# Editing a minibinder against the UXT homolog of Dictyostelium discoideum

The target is the protein UXT homolog: MVSHSHSHTHQNQKDIEKEKLLKERLDSIKYYETFINETLNVDLNKSIEDREKVLENLENYLELKSNIELLIENKMDSMKTMINLGSECYVKARVQDTSYIYVDIGLGIHVKYTLEEAIKFINEKETFLNKTVENQTKKINQIKTKIDLIQNGLKELKHLE

The starting binder is: MPRLKRELREVIREVYGPSALNAYLYLPGAEFEVEDPSGRVLSDEEQRRVFARAREERRRARR

Every structure and binding effect described here is a computational prediction, and none comes from a measurement.

## Round 1

Would L27N+D36I+A54V be worth keeping? Not especially; predicted binding barely changes, and the starting design remains the current lead. The binder's loop residue Leu27 rests against target Leu71, Val95, Thr98 and Ile101. Asn27 trades that packing for a hydrogen bond to the target's Tyr100 backbone, which may compensate. Binder positions 36 and 54 only graze the target either way.

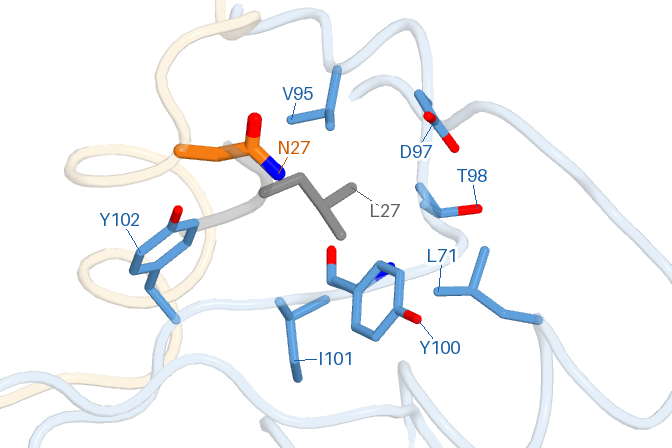
L27N near target Leu71, Val95 and Tyr100, with the old side chain gray, the new one orange and target residues blue. Each close-up shows one of several predicted models, with close polar atoms joined by dashes; some don't hold up in repeat predictions, and the text doesn't count them.

## Round 2

What verdict would you give Y16E+Y24L+L42I? Probably unfavourable; predicted binding seems to fall, and the binder cannot be placed reliably. Two aromatic rings go at once: binder Tyr16 lay against target Ile83 and Asn84, while binder Tyr24 covered a patch including Leu71, Met76 and Met79. No single edit can be blamed.

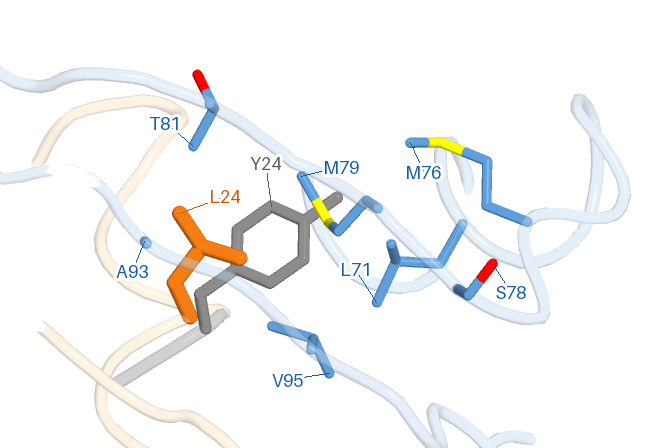
Y24L beside target Leu71, Met76 and Met79.

## Round 3

Does P28A leave affinity intact? Yes, predicted affinity holds about level, and the edit is set aside. Like the proline, Ala28 in the binder's loop sits against target Tyr100 and Tyr102. Its backbone also hydrogen-bonds with Tyr100, a gain perhaps offset by reduced packing at binder Tyr24.

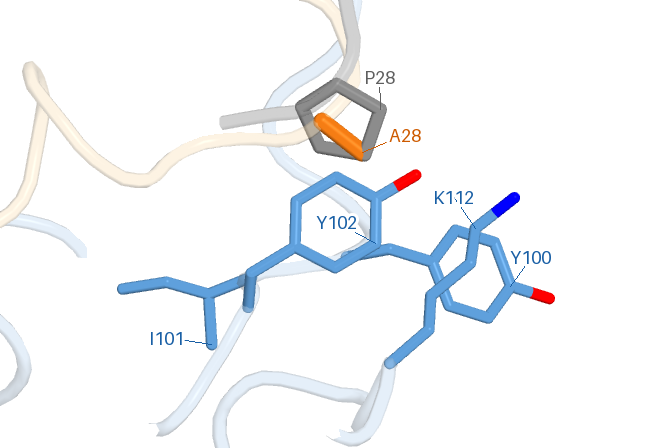
P28A beside target Tyr100, Ile101 and Tyr102.

## Round 4

Is V50W worth adopting? Not especially; computed binding hardly moves. Val50, in the binder's third helix, touches target Leu85. The tryptophan variant has no dependable pose, so where its much larger ring goes is unclear.

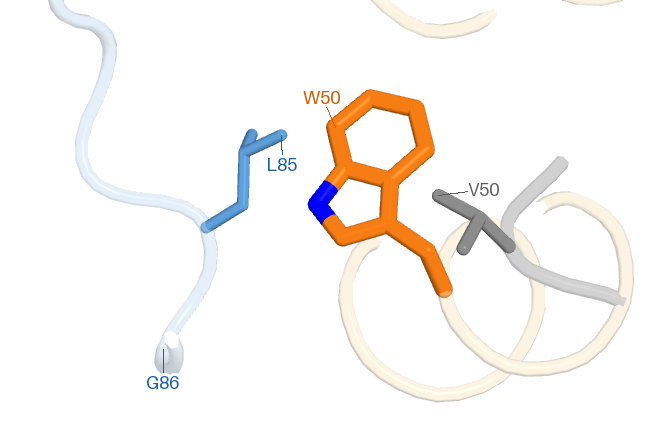
V50W near target Leu85 and Gly86.

## Round 5

How would you judge Y16R+Y24L+Y26R? Very favourably; predicted binding rises sharply, and this becomes the current lead. In the binder's second helix, Leu24 covers a smaller hydrophobic patch than tyrosine did, meeting target Met76, Met79 and Val95. Binder Arg26 keeps its backbone bond to target Tyr102 and newly reaches Leu64, plausibly using its hydrocarbon stem.

Binder Arg16 leaves target Ile83 and Asn84 and merely brushes Glu56. Y24L also appeared in round 2, so its companions evidently matter, but no edit earns the credit alone.

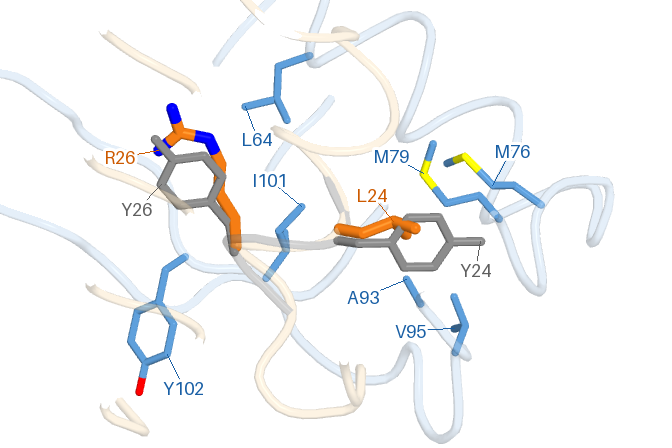
Y24L and Y26R among target Leu64, Met76, Met79 and Ile101.

## Round 6

Does affinity survive R26F+E31G+P37A? No, predicted affinity drops steeply, with no trustworthy pose. In the current lead, binder Glu31 pairs backbone to backbone with target Arg94, and binder Pro37 touches Glu88. A flexible glycine could loosen that strand pairing, though the edits are not separated.

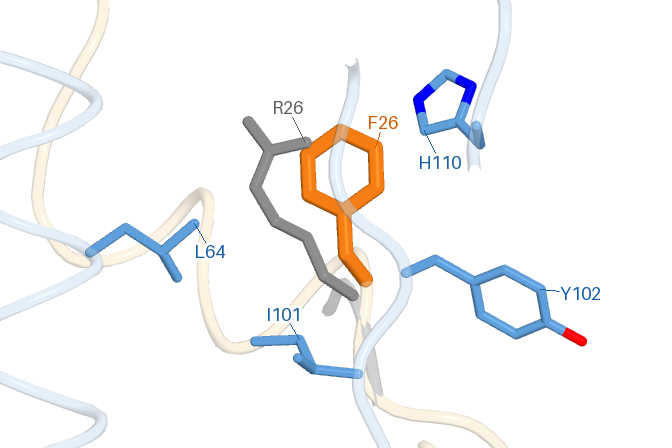
R26F near target Leu64, Ile101 and Tyr102.

## Round 7

Would you keep A23Y+R26M+R53S? No, modelled binding declines greatly. Binder Tyr23 adds contact with target Met79, binder Met26 loses target Leu64, and binder Ser53 hydrogen-bonds to target Ser87. Contacts also shift at binder positions 18 to 20, hinting that the bulky tyrosine may displace the second helix.

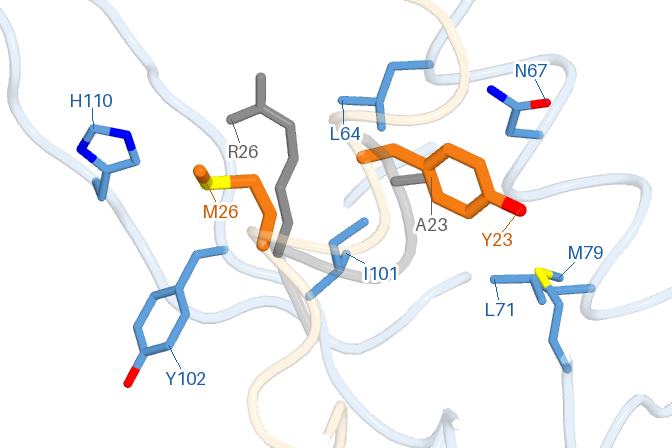
R26M and A23Y near target Leu64, Asn67 and Met79.

## Round 8

What is the verdict on L27Q? Probably unfavourable; predicted binding appears to go down. Binder Gln27 hydrogen-bonds to the target backbone at Asp97 and Tyr100 but gives up leucine's contacts with Leu71 and Ile101. The polar bonds may not repay the lost hydrophobic packing.

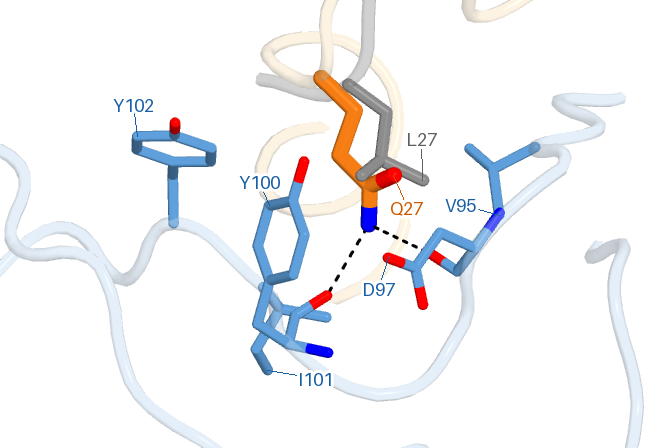
L27Q near target Val95, Asp97 and Tyr100, with the old binder laid onto the new pose.

## Round 9

Is affinity preserved with R9I+R16N+P37A? No, computed affinity falls a long way, and no clear binding mode emerges. Binder Arg9 and Arg16 only skim target His110 and Glu56, respectively, while binder Pro37 leans on Glu88. These modest contacts do not explain the loss.

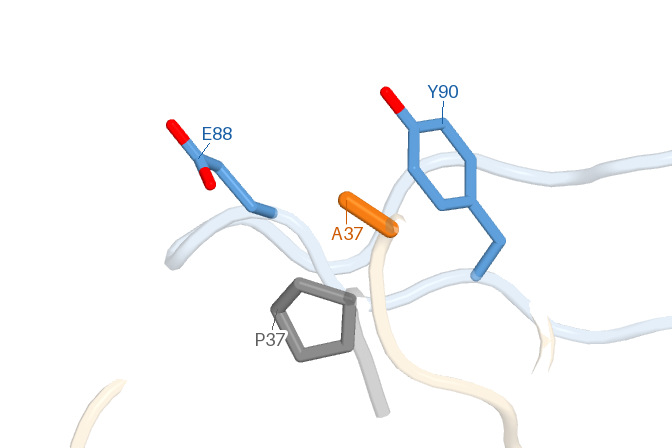
P37A beside target Glu88 and Tyr90.

## Round 10

Would R9V alone be worth keeping? No, predicted binding is far weaker and the pose uncertain. This isolates Arg9, in the binder's first helix, as important despite its faint contact with target His110. Valine suits helices less well and removes a charge, so the cause could be folding or electrostatics.

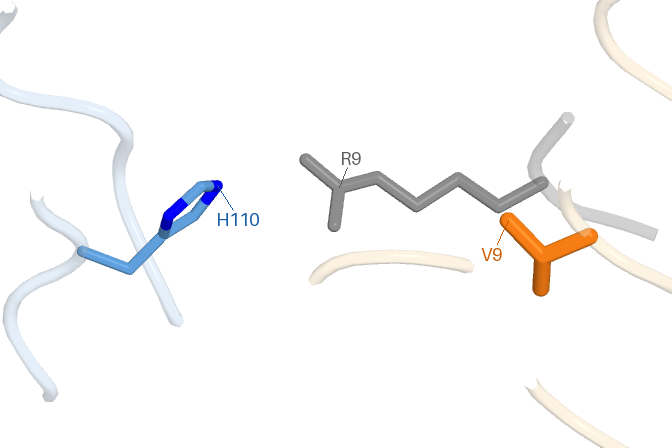
R9V near target His110.

## Round 11

How would you rate R9F+V11L+P37A? Very unfavourably; modelled binding plunges, leaving no reliable placement. Binder Val11 had been touching target Leu85, so a larger side chain might fit differently. Given round 10, however, losing binder Arg9 could be enough.

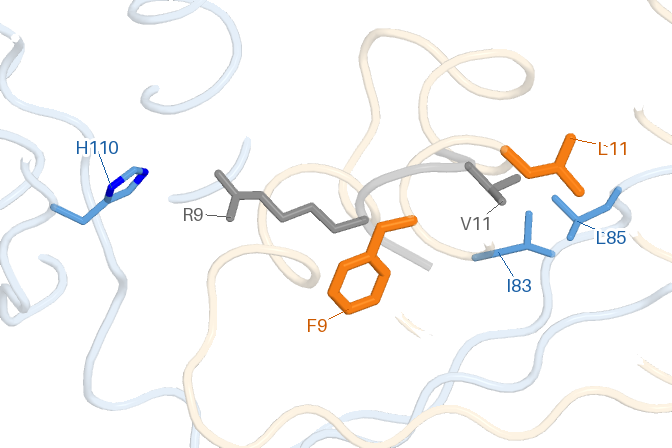
V11L and R9F near target Ile83, Leu85 and His110.

## Round 12

Does A20R+R26Y+E31G leave affinity intact? No, predicted affinity drops heavily, and the pose is unresolved. The binder's small Ala20 sits against target Met79, where a long, charged arginine may fit poorly. E31G also puts glycine in the pairing strand, as in round 6, so the cause is ambiguous.

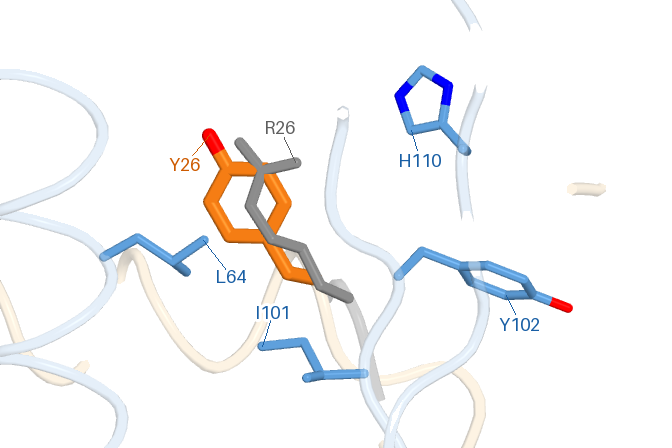
R26Y near target Leu64, Ile101 and Tyr102.

## Round 13

Should L21Y+E33F+A54V be kept? No, predicted binding declines. Binder Leu21 touched target Met79 and Val91, whereas the tyrosine hydrogen-bonds to the target backbone at Thr81, Val91 and Ala93. Binder Phe33 adds packing against target Lys92 and Arg94, and binder Val54 stays on Leu85. Losses at binder Val11, Pro18 and Ser19 may outweigh these additions.

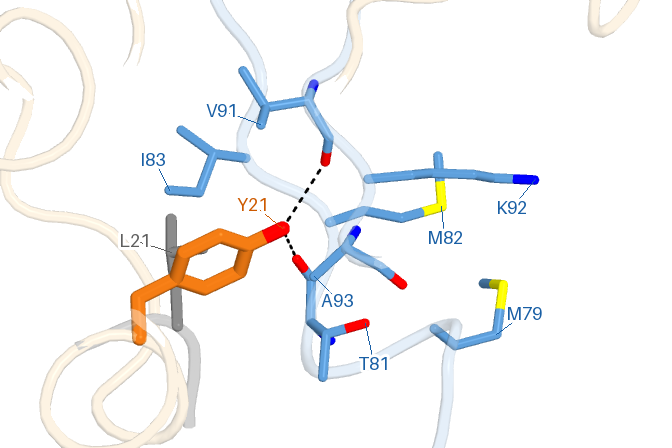
L21Y among target Met79, Thr81, Val91 and Ala93.

## Round 14

What verdict does R26I earn? Mildly favourable; predicted binding goes up slightly, making this the current lead. Binder Ile26 retains target Leu64 and Ile101 and adds Asn67, Ile68 and Leu71, although the backbone bond to Tyr102 goes. A compact, branched hydrocarbon seems to suit this largely hydrophobic site between target helix and strand a little better than charged arginine.

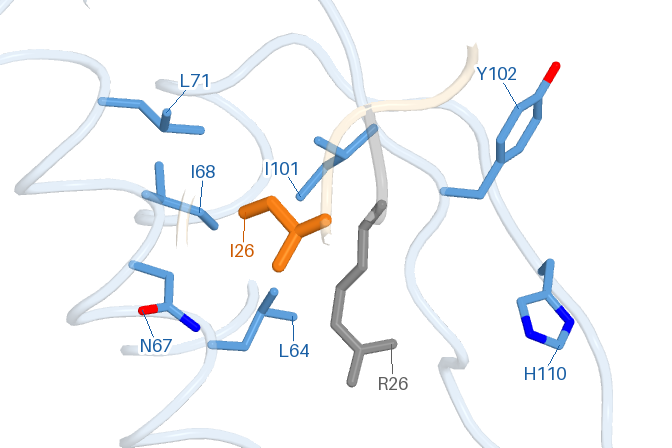
R26I among target Leu64, Asn67, Ile68, Leu71 and Ile101.

## Round 15

Does affinity hold with A23L? No, computed affinity drops sharply. Binder Ala23 nestles against Asn67, Leu70 and Leu71 on the target helix. Leucine loses the Leu71 contact, and neighbouring binder Leu24 leaves target Met76, suggesting that the extra bulk upsets a close fit.

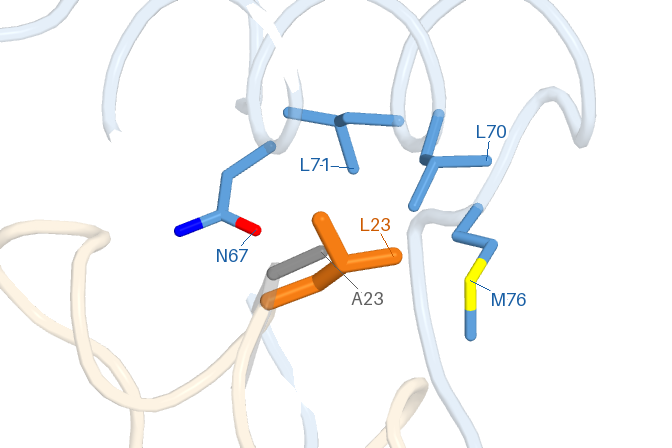
A23L against target Asn67, Leu70 and Leu71.

## Round 16

Is L27S an edit to keep? No, predicted binding declines severely, with no convincing pose. Binder Leu27 bridges target Leu71, Val95 and Thr98 in the current lead. Serine is probably too short to replace that packing or to make up for it with polar bonds.

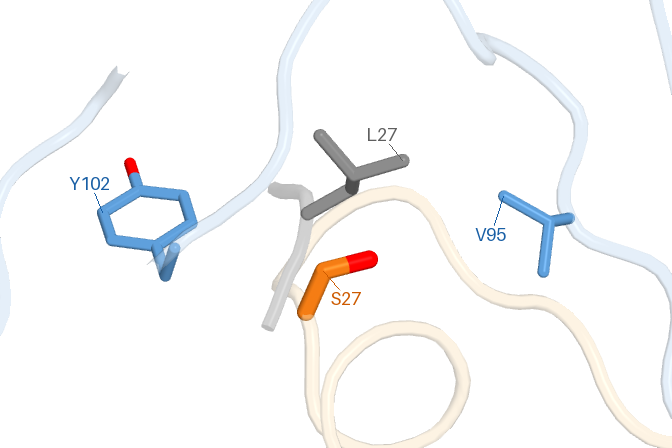
L27S near target Val95 and Tyr102, with the old binder laid onto the new pose.

## Round 17

How would you judge L8I+V34I+E35V? Very unfavourably; expected binding falls far. Binder Ile8 keeps contact with target Val91, and binder Ile34 packs there too. Binder Val35 preserves the backbone bond to target Tyr90 but cannot form glutamate's salt bridges with Lys80 and Lys92. That lost charge pairing is a plausible cause, though it is not tested alone.

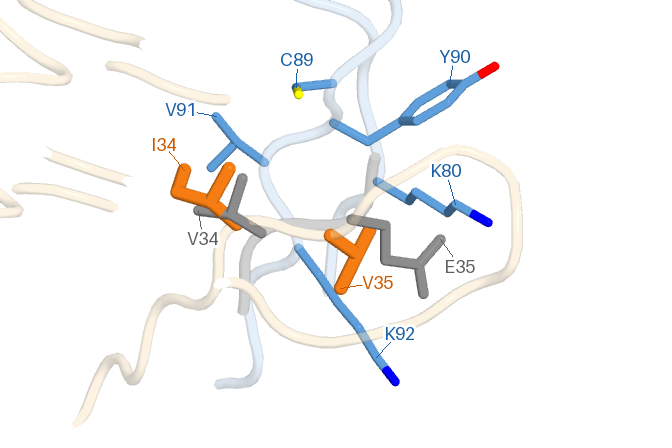
E35V and V34I beside target Lys80, Tyr90, Val91 and Lys92.

## Round 18

Does A23I leave affinity unchanged? No, predicted affinity is much lower, and the binder finds no settled position. Isoleucine puts branched bulk where binder Ala23 meets the target helix. Together with round 15, this suggests there is little room.

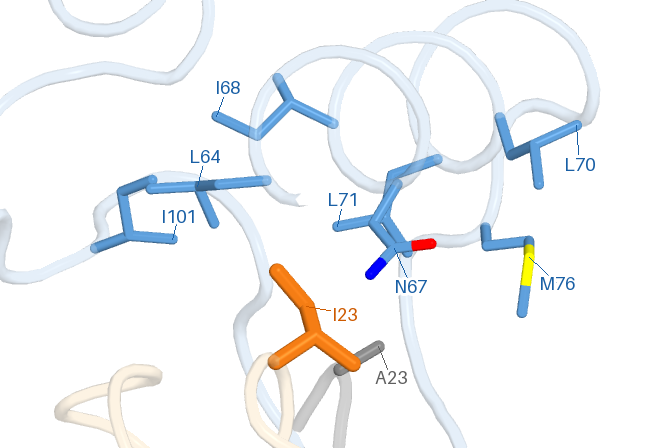
A23I against target Asn67, Leu70 and Leu71.

## Round 19

Would I12A+G29A+P37A be worth adopting? Yes, predicted binding improves slightly, and all three edits are kept. Binder Ala37 replaces proline's packing against target Glu88 with a backbone hydrogen bond, perhaps extending the strand pairing. Binder position 12 has no steady contact before or after, and position 29 stays at the fringe. P37A also featured in three unfavourable combinations, so its own contribution is uncertain.

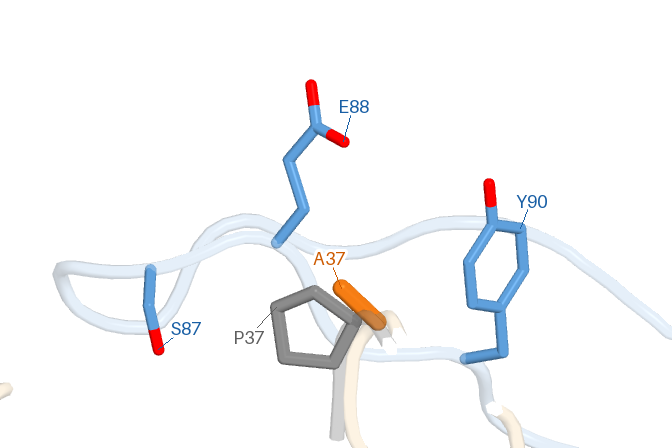
P37A beside target Ser87, Glu88 and Tyr90.

## What this target wants

The best design overall carries I12A+Y16R+Y24L+Y26I+G29A+P37A, from rounds 5, 14 and 19. It is predicted to bind far better than the start, with moderate confidence in the modelled interface.

Its sequence is: MPRLKRELREVAREVRGPSALNALLILPAAEFEVEDASGRVLSDEEQRRVFARAREERRRARR

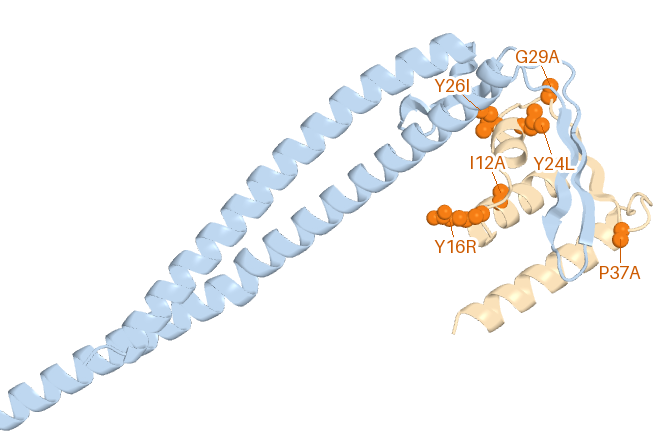
The final complex, with the target pale blue, the binder pale orange and side chains that differ from the start as orange spheres.

The predictions favour aliphatic side chains on and just after the binder's second helix. Leu24, Ile26 and Leu27 all meet target Leu71, and between them reach target Leu64, Met76, Met79, Val95 and Ile101. Beside them, binder position 23 does best as a small alanine.

They also favour a binder strand whose backbone, at positions 31, 33 and 35, pairs with target Arg94, Lys92 and Tyr90, continuing from binder Ala37 to target Glu88. Binder Glu35 supplies a negative charge for target Lys92, while the binder's hydrophobic Val50, Phe51 and Ala54 gather around target Leu85.

The predictions argue against bulk at binder position 23, against serine and probably glutamine at 27, and against replacing Arg9. Glycine at 31 and valine at 35 are suspect, though seen only in combinations. Extra hydrogen bonds are no guarantee of better predicted binding, particularly when they cost hydrophobic packing.